# Minibinder variants against the ribonuclease P protein component

The target is the ribonuclease P protein component from Selenomonadales.

Target sequence: MCSVLSLKKSDKLRKNKSFQAVYKGGKSVSNRLLVLYMLPNQSNSNKIGFAAGKKLGNAVVRNRVKRMMREVFRLNRDKLPHGYDFILVGRKPVVEVKTQEVASAFLNLCGRMFRTNAERQ

Starting binder, the first template: QSKNEVYEFPQRDADYLLLGLILFDEVDENAPKSEQERLYKLISDGIKKLMEKNGASPLAFDIYKDLLE

Predicted starting complex, target first:
């Protein structure tokens, strides 16, 4: 079960009018199929949420998209840095593709997102 | 045009989109369908106005259309 519930902590951050300043380490990237959102957290673990907006289709379609994204994440989670919450969001064209194409899109975003000191050192 | 092109966009714009998704998730799927649609539209329109007022990037509006419109 991955949900947007871990993101409700952003409501606490909204009490802080410096919301953007608190997210100084946050990054967001997109390609045609996906949006990947990365938020620093205060733990040594990672949490991930999967979102398929209402506009992607009915519940069957949205659940299929989430399942593809969850499978892709599960197979590639060791490639992610520690200490971040992630949100993976399906864009409208994602409903027309297979899991392999979602995997390619995810890895494409990871390559752009994670040019980290650990990878460069 | 280039396939596999990756775009970064401002964190503020990403936060607006994320807020919209969080609010969509809070809509009670057991409520009457007319109430659900009313709330989805209220959220969608509200996020759009925030993005317009704050000068969100064209890319952010493209993503808004995919996710919230």
């Amino acid at each position: 079960m991955c949900s947007v519930l871990s993101l409700k902590k952003s409501d606490k951050l909204r009490k802080n009018k410096s919301f953007q300043a608190v997210y100084k380490g946050g990054k967001s990237v997109s390609n045609r199929l996906l949006v990947l959102y990365m938020l620093p957290n205060q733990s040594n673990s990672n949490k991930i949420g999967f979102a398929a907006g209402k506009k992607l289709g009915n519940a069957v379609v949205r659940n299929r998209v989430k399942r593809m994204m969850r499978e892709v994440f599960r197979l590639n989670r060791d490639k992610l840095p520690h200490g971040y919450d992630f949100i993976l969001v399906g864009r409208k064209p994602v409903v027309e593709v297979k899991t392999q194409e979602v995997a390619s899109a995810f890895l494409n975003l990871c390559g752009r997102m994670f040019r980290t000191n650990a990878e460069r050192q | 045009q280039s396939k596999n092109e990756v775009y970064e966009f401002p964190q503020r714009d990403a936060d607006y989109l994320l807020l919209g998704l969080i609010l969509f998730d809070e809509v009670d799927e057991n409520a009457p369908k007319s109430e659900q649609e009313r709330l989805y539209k209220l959220i969608s329109d509200g996020i759009k106005k925030l993005m317009e007022k704050n000068g969100a990037s064209p890319l952010a509006f493209d993503i808004y259309k995919d996710l919230l419109e």

All structures here are computed, so every binding effect is a prediction, not a measurement.

## The binder's helical face

Problem: Binder Phe24, in helix 1, rests against target Lys54. Does F24E improve recognition of the target?

Solution: Yes, predicted recognition improves, and F24E enters the template. Glu24 keeps the contact and hydrogen-bonds to that lysine's backbone. An acid probably suits this positively charged patch.

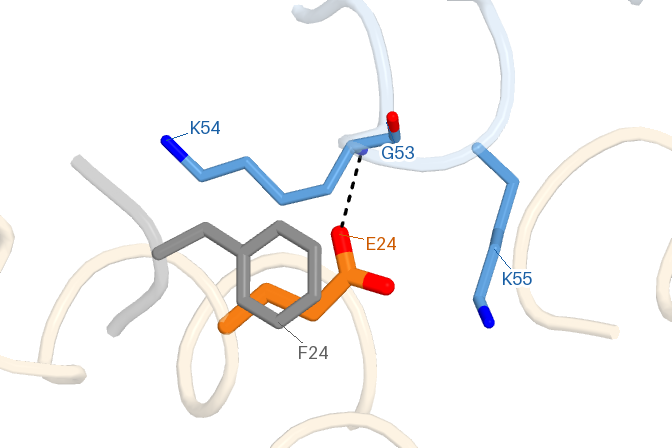
F24E beside target Gly53, Lys54 and Lys55, with the old side chain gray, the new one orange and target residues blue. Only one of the repeated predictions is pictured each time, with dashes for its possible hydrogen bonds; only those that persist from model to model count as bonds in the text.

Problem: Binder Asp15 (helix 1) grazes target Val22 and Tyr23, while binder Leu68 (helix 3) grazes target Lys55. Is D15I/L68F deleterious to binding?

Solution: No, it is predicted to be highly advantageous, and both mutations are kept. Ile15 nestles against target Phe19, Val22 and Tyr23, while Phe68 remains peripheral. Removing a charge from this hydrophobic patch may help, but the mutations' effects cannot be separated.

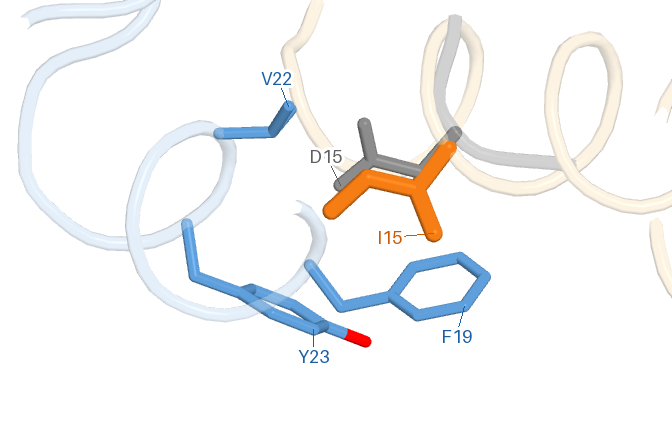
D15I beside target Phe19, Val22 and Tyr23.

Problem: Binder Asp62, in helix 3, lightly contacts target Arg91. After D62F, does the binder bind more or less avidly?

Solution: Far less avidly, the prediction suggests, so Asp62 stays. The variant cannot be placed reliably on the target. Attraction to the arginine may matter despite the light contact.

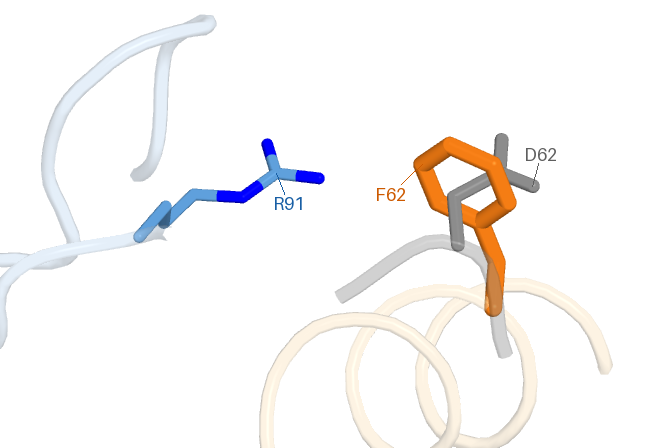
D62F beside target Arg91.

Problem: Binder Asp66, in helix 3, lies against target Arg91 and Lys92, forming a salt bridge with the arginine. What would you anticipate from D66Y?

Solution: A steep decline in predicted binding, so Asp66 stays. No dependable bound arrangement emerges, plausibly because bulky, neutral tyrosine cannot replace the salt bridge.

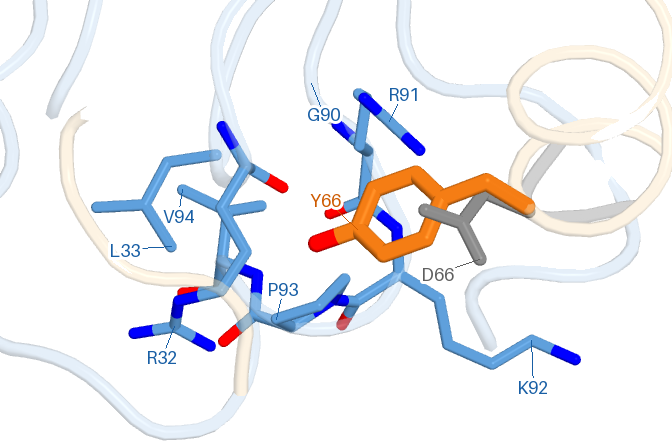
D66Y overlaid on the template's pose, near target Arg32, Arg91, Lys92 and Pro93.

Problem: Binder Leu67, in helix 3, presses against target Val89. With L67Q, does the binder become less sticky?

Solution: Yes, it is predicted to be less sticky, and the template stands. Gln67 only skims target Gly53, Lys54, Lys55 and Val89. A polar amide is probably a poorer partner for valine.

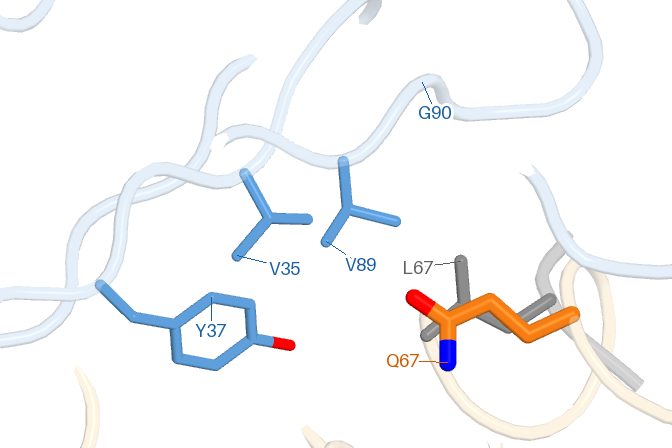
L67Q beside target Val35, Tyr37, Val89 and Gly90.

Problem: Binder Ile15 sits against target Phe19, Val22 and Tyr23. Does I15A leave affinity intact?

Solution: No, predicted affinity actually increases, and I15A is adopted. Ala15 reaches the same residues, and binder Leu18 gains a backbone hydrogen bond to target Tyr37. The smaller side chain may let helix 1 settle better.

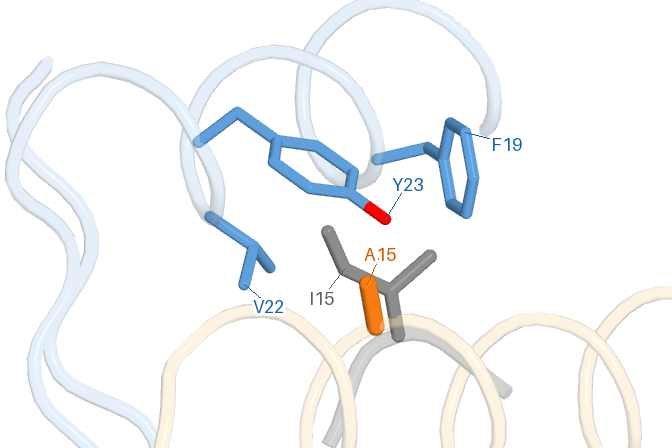
I15A beside target Phe19, Val22 and Tyr23.

Problem: Binder Phe68 brushes target Lys55. Does F68Q improve recognition?

Solution: No, predicted recognition worsens sharply, so Phe68 stays. Gln68 brushes the same lysine, so its own contacts do not explain the result. The effect may be indirect: backbone hydrogen bonds from binder Phe9 and Leu18 to target Ser28 and Tyr37, respectively, disappear.

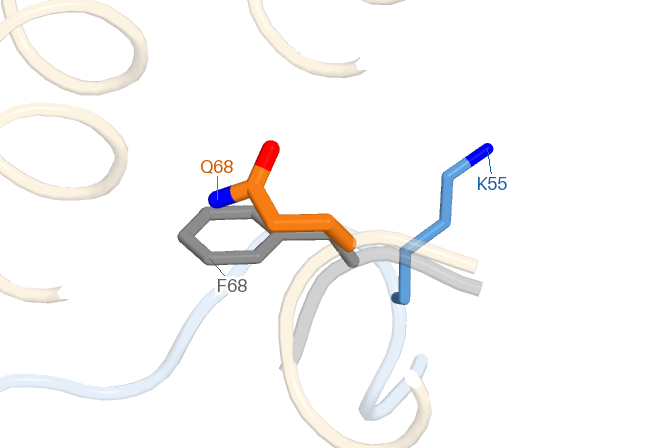
F68Q beside target Lys55.

## The target's sheet and its surroundings

Problem: Binder Glu5, in the N-terminal loop, skims target Ser30 and Asn31. The backbone of binder Ala14, in helix 1, hydrogen-bonds to target Tyr37. Is E5I/A14I deleterious?

Solution: Yes, it is predicted to be strongly deleterious, and neither mutation is kept. Ile5 remains peripheral, while Ile14 meets target Val22, Ser28 and Tyr37. Binder Ala15 loses target Tyr23, and binder Leu18 loses target Tyr37. Bulk at position 14 may displace the helix, though E5I could contribute.

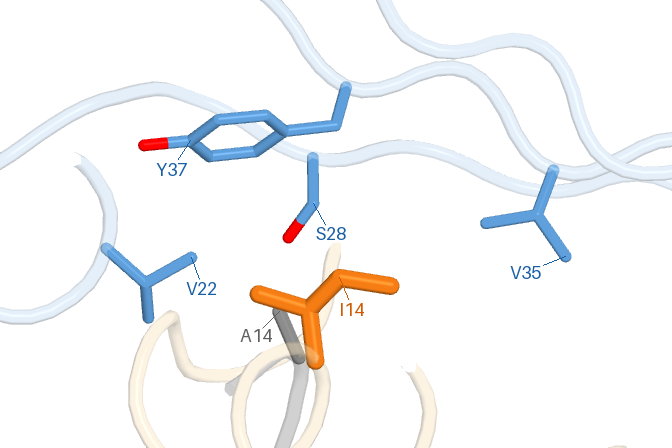
A14I beside target Val22, Ser28, Val35 and Tyr37.

Problem: Binder loop residue Tyr7 pairs backbones with target Ser30, and binder Glu24 hydrogen-bonds to target Lys54. After Y7F/E24L, is binding more or less avid?

Solution: Less avid, by prediction, so the template stands. Phe7 keeps the pairing and leans on the serine, but Leu24 finds no stable partner. Losing the acid is the likelier cause, although it is not tested alone.

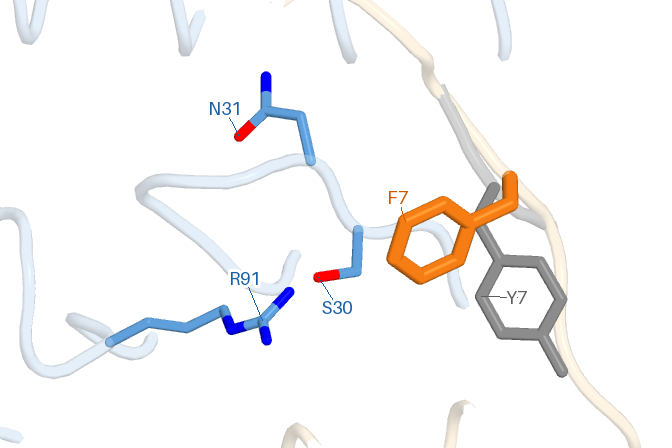
Y7F beside target Ser30, Asn31 and Arg91.

Problem: Binder Glu8 (loop) contacts target Val29, and binder Leu21 (helix 1) contacts target Val89. What would you anticipate from E8K/L21G?

Solution: A large decline in predicted binding, and both are dropped. Lys8 retains its contact, but Gly21 has no lasting one. Glycine removes hydrophobic packing and may loosen the helix, while lysine may be repelled by target Arg112.

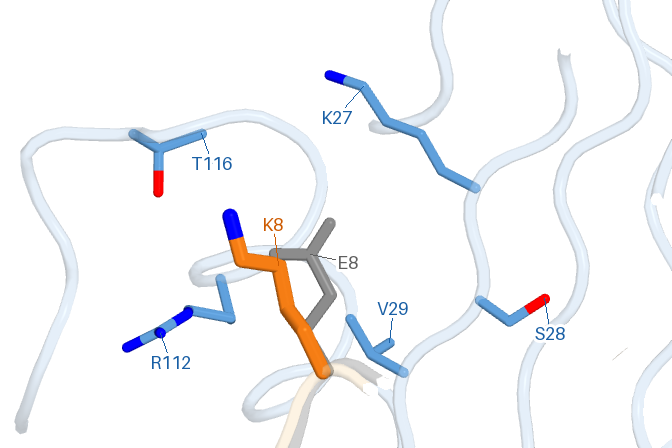
E8K beside target Lys27, Val29 and Arg112.

Problem: Binder Glu8 touches target Val29, and binder Ala15 touches target Phe19, Val22 and Tyr23. Does E8D/A15V make the binder less sticky?

Solution: Yes, predicted stickiness falls, and neither is kept. Asp8 forms a salt bridge with target Arg112 and Val15 keeps alanine's partners, but backbone hydrogen bonds to target Ser28 and Tyr37 vanish. Valine may crowd position 15 as isoleucine seems to, though E8D may share responsibility.

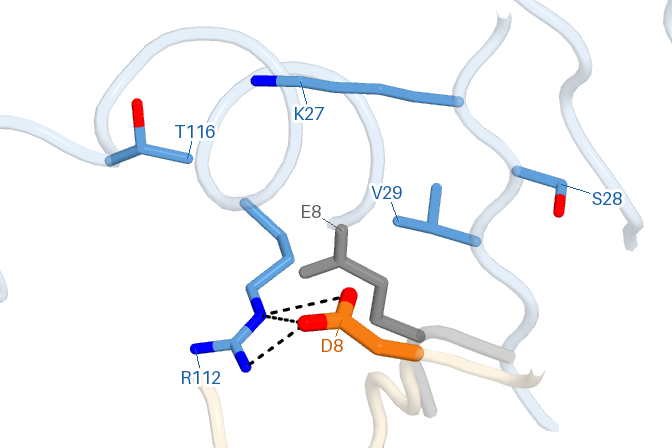
E8D beside target Ser28, Val29 and Arg112.

Problem: Binder loop residue Phe9 pairs backbones with target Ser28 and covers target Ser28, Val29, Ser30 and Val35. Binder Leu67 now only grazes target Val89 and nearby residues. Does F9I/L67I leave affinity intact?

Solution: No, computed affinity increases, and both join the template. Ile9 keeps those contacts except target Val35, and Ile67 sits against target Val89. Binder Leu21 reaches target Ala51, and binder Asp66 pairs backbones with target Lys92. Either isoleucine, or both, may improve the fit against the sheet.

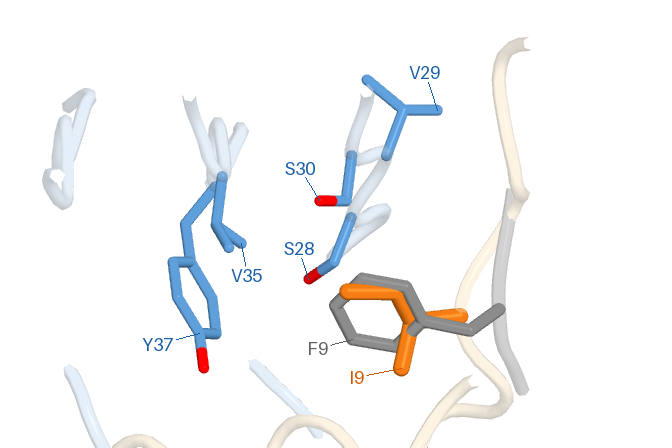
F9I beside target Ser28, Val29, Ser30 and Val35.

## The target's Lys54 patch and the binder's N-terminal loop

Problem: Binder Glu24 contacts target Lys54 and hydrogen-bonds to its backbone. Does E24D improve recognition?

Solution: No, predicted recognition is essentially unaffected, so Glu24 stays. Asp24 keeps the contact without the hydrogen bond, and binder Glu26 gains a salt bridge to target Lys15. Charge may matter more here than that particular bond.

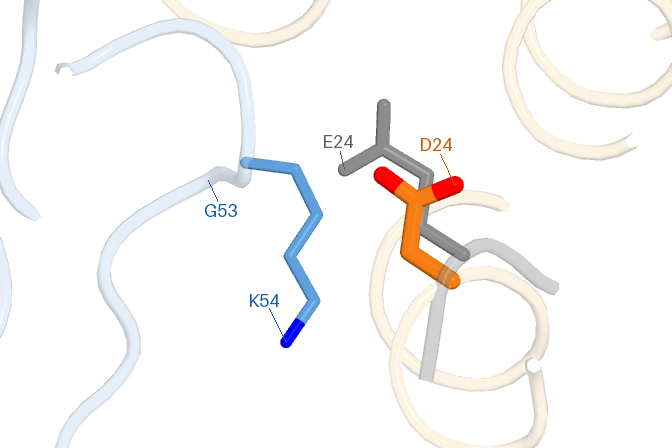
E24D beside target Gly53 and Lys54.

Problem: Binder loop residue Asn4 just reaches target Asn108. Is N4D deleterious?

Solution: No, it is predicted to be neutral, and the template stands. Asp4 gains a backbone hydrogen bond to target Asn108, perhaps worth little where water competes for it.

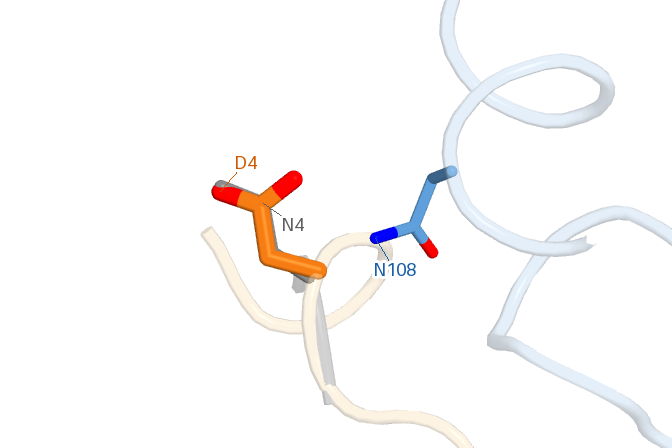
N4D beside target Asn108.

Problem: Binder Tyr40, in helix 2, leans on target Lys54. After Y40E, is binding more or less avid?

Solution: Apparently neither; modelled binding looks unchanged, and Tyr40 stays. Glu40 keeps the contact. Any added attraction may be offset as binder Glu37 loses its salt bridge to target Lys55, and binder Asp66 its backbone bond to target Lys92.

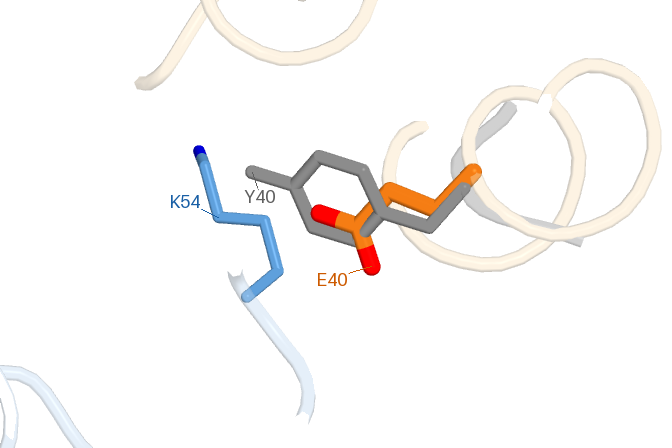
Y40E beside target Lys54.

Problem: Binder Ile9 lies along target Ser28, Val29 and Ser30, while binder Arg12 (helix 1) brushes target Tyr23. What would you anticipate from I9S/R12V?

Solution: A decline in predicted binding, and neither is kept. Ser9 preserves the backbone pairing but loses the packing, while Val12 remains marginal. Lost packing is the likelier cause, though R12V may contribute.

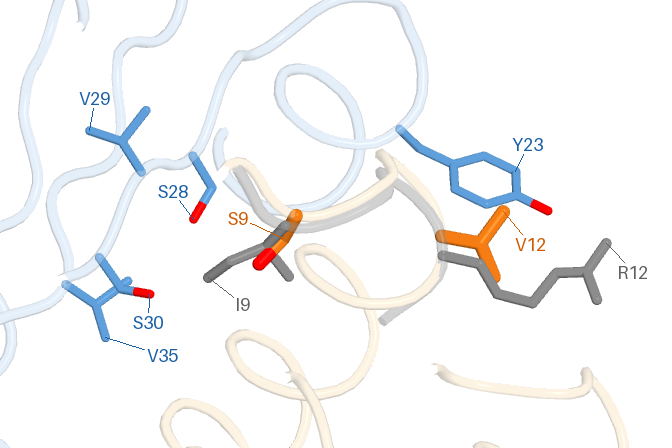
I9S/R12V beside target Tyr23, Ser28, Val29 and Ser30.

Problem: Binder Glu8 rests on target Val29. With E8I, does the binder become less sticky?

Solution: No, it is predicted to be about equally sticky, and Glu8 stays. Ile8 merely skims target Ser28, Val29 and Arg112, suggesting that an acid is dispensable here.

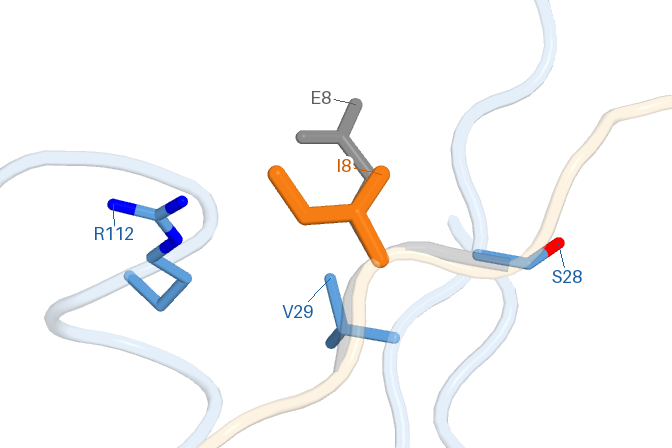
E8I beside target Ser28, Val29 and Arg112.

## The whole interface

The best design carries F9I/D15A/F24E/L67I/L68F. Its interface is confidently modelled, and it is predicted to bind far better than the starting binder.

Final sequence: QSKNEVYEIPQRDAAYLLLGLILEDEVDENAPKSEQERLYKLISDGIKKLMEKNGASPLAFDIYKDIFE

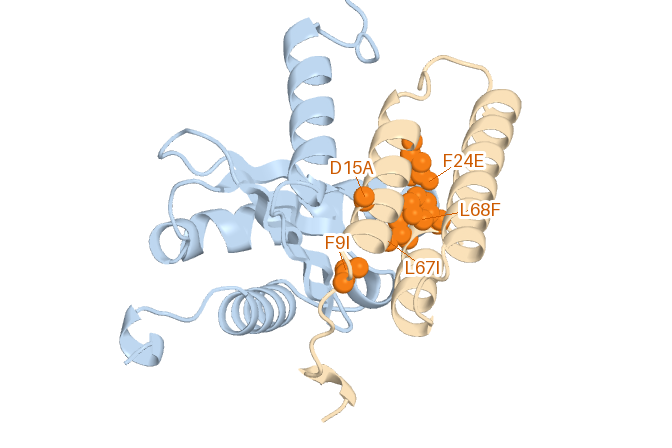
The final complex, with the target pale blue, the binder pale orange and side chains that differ from the start as orange spheres.

The predictions favor a binder loop whose backbone, at positions 7 and 9, pairs with target Ser30 and Ser28. Hydrophobic side chains cover the sheet: binder Ile9 along that strand, binder Leu18 on target Tyr37 and Ile87, and binder Leu21 and Ile67 on target Val89. Alanine is favored at binder position 15, and probably at 14.

Around this core, the predictions favor acids facing basic residues: binder Glu24 or Asp24 near target Lys54, and binder Asp62 and Asp66 near target Arg91. They disfavor aromatic replacements at binder positions 62 and 66, and glutamine at 67 or 68. Paired mutations also caution, less firmly, against serine at 9 and glycine at 21. Binder positions 4, 8 and 40 tolerate the single mutations tried, with no predicted gain.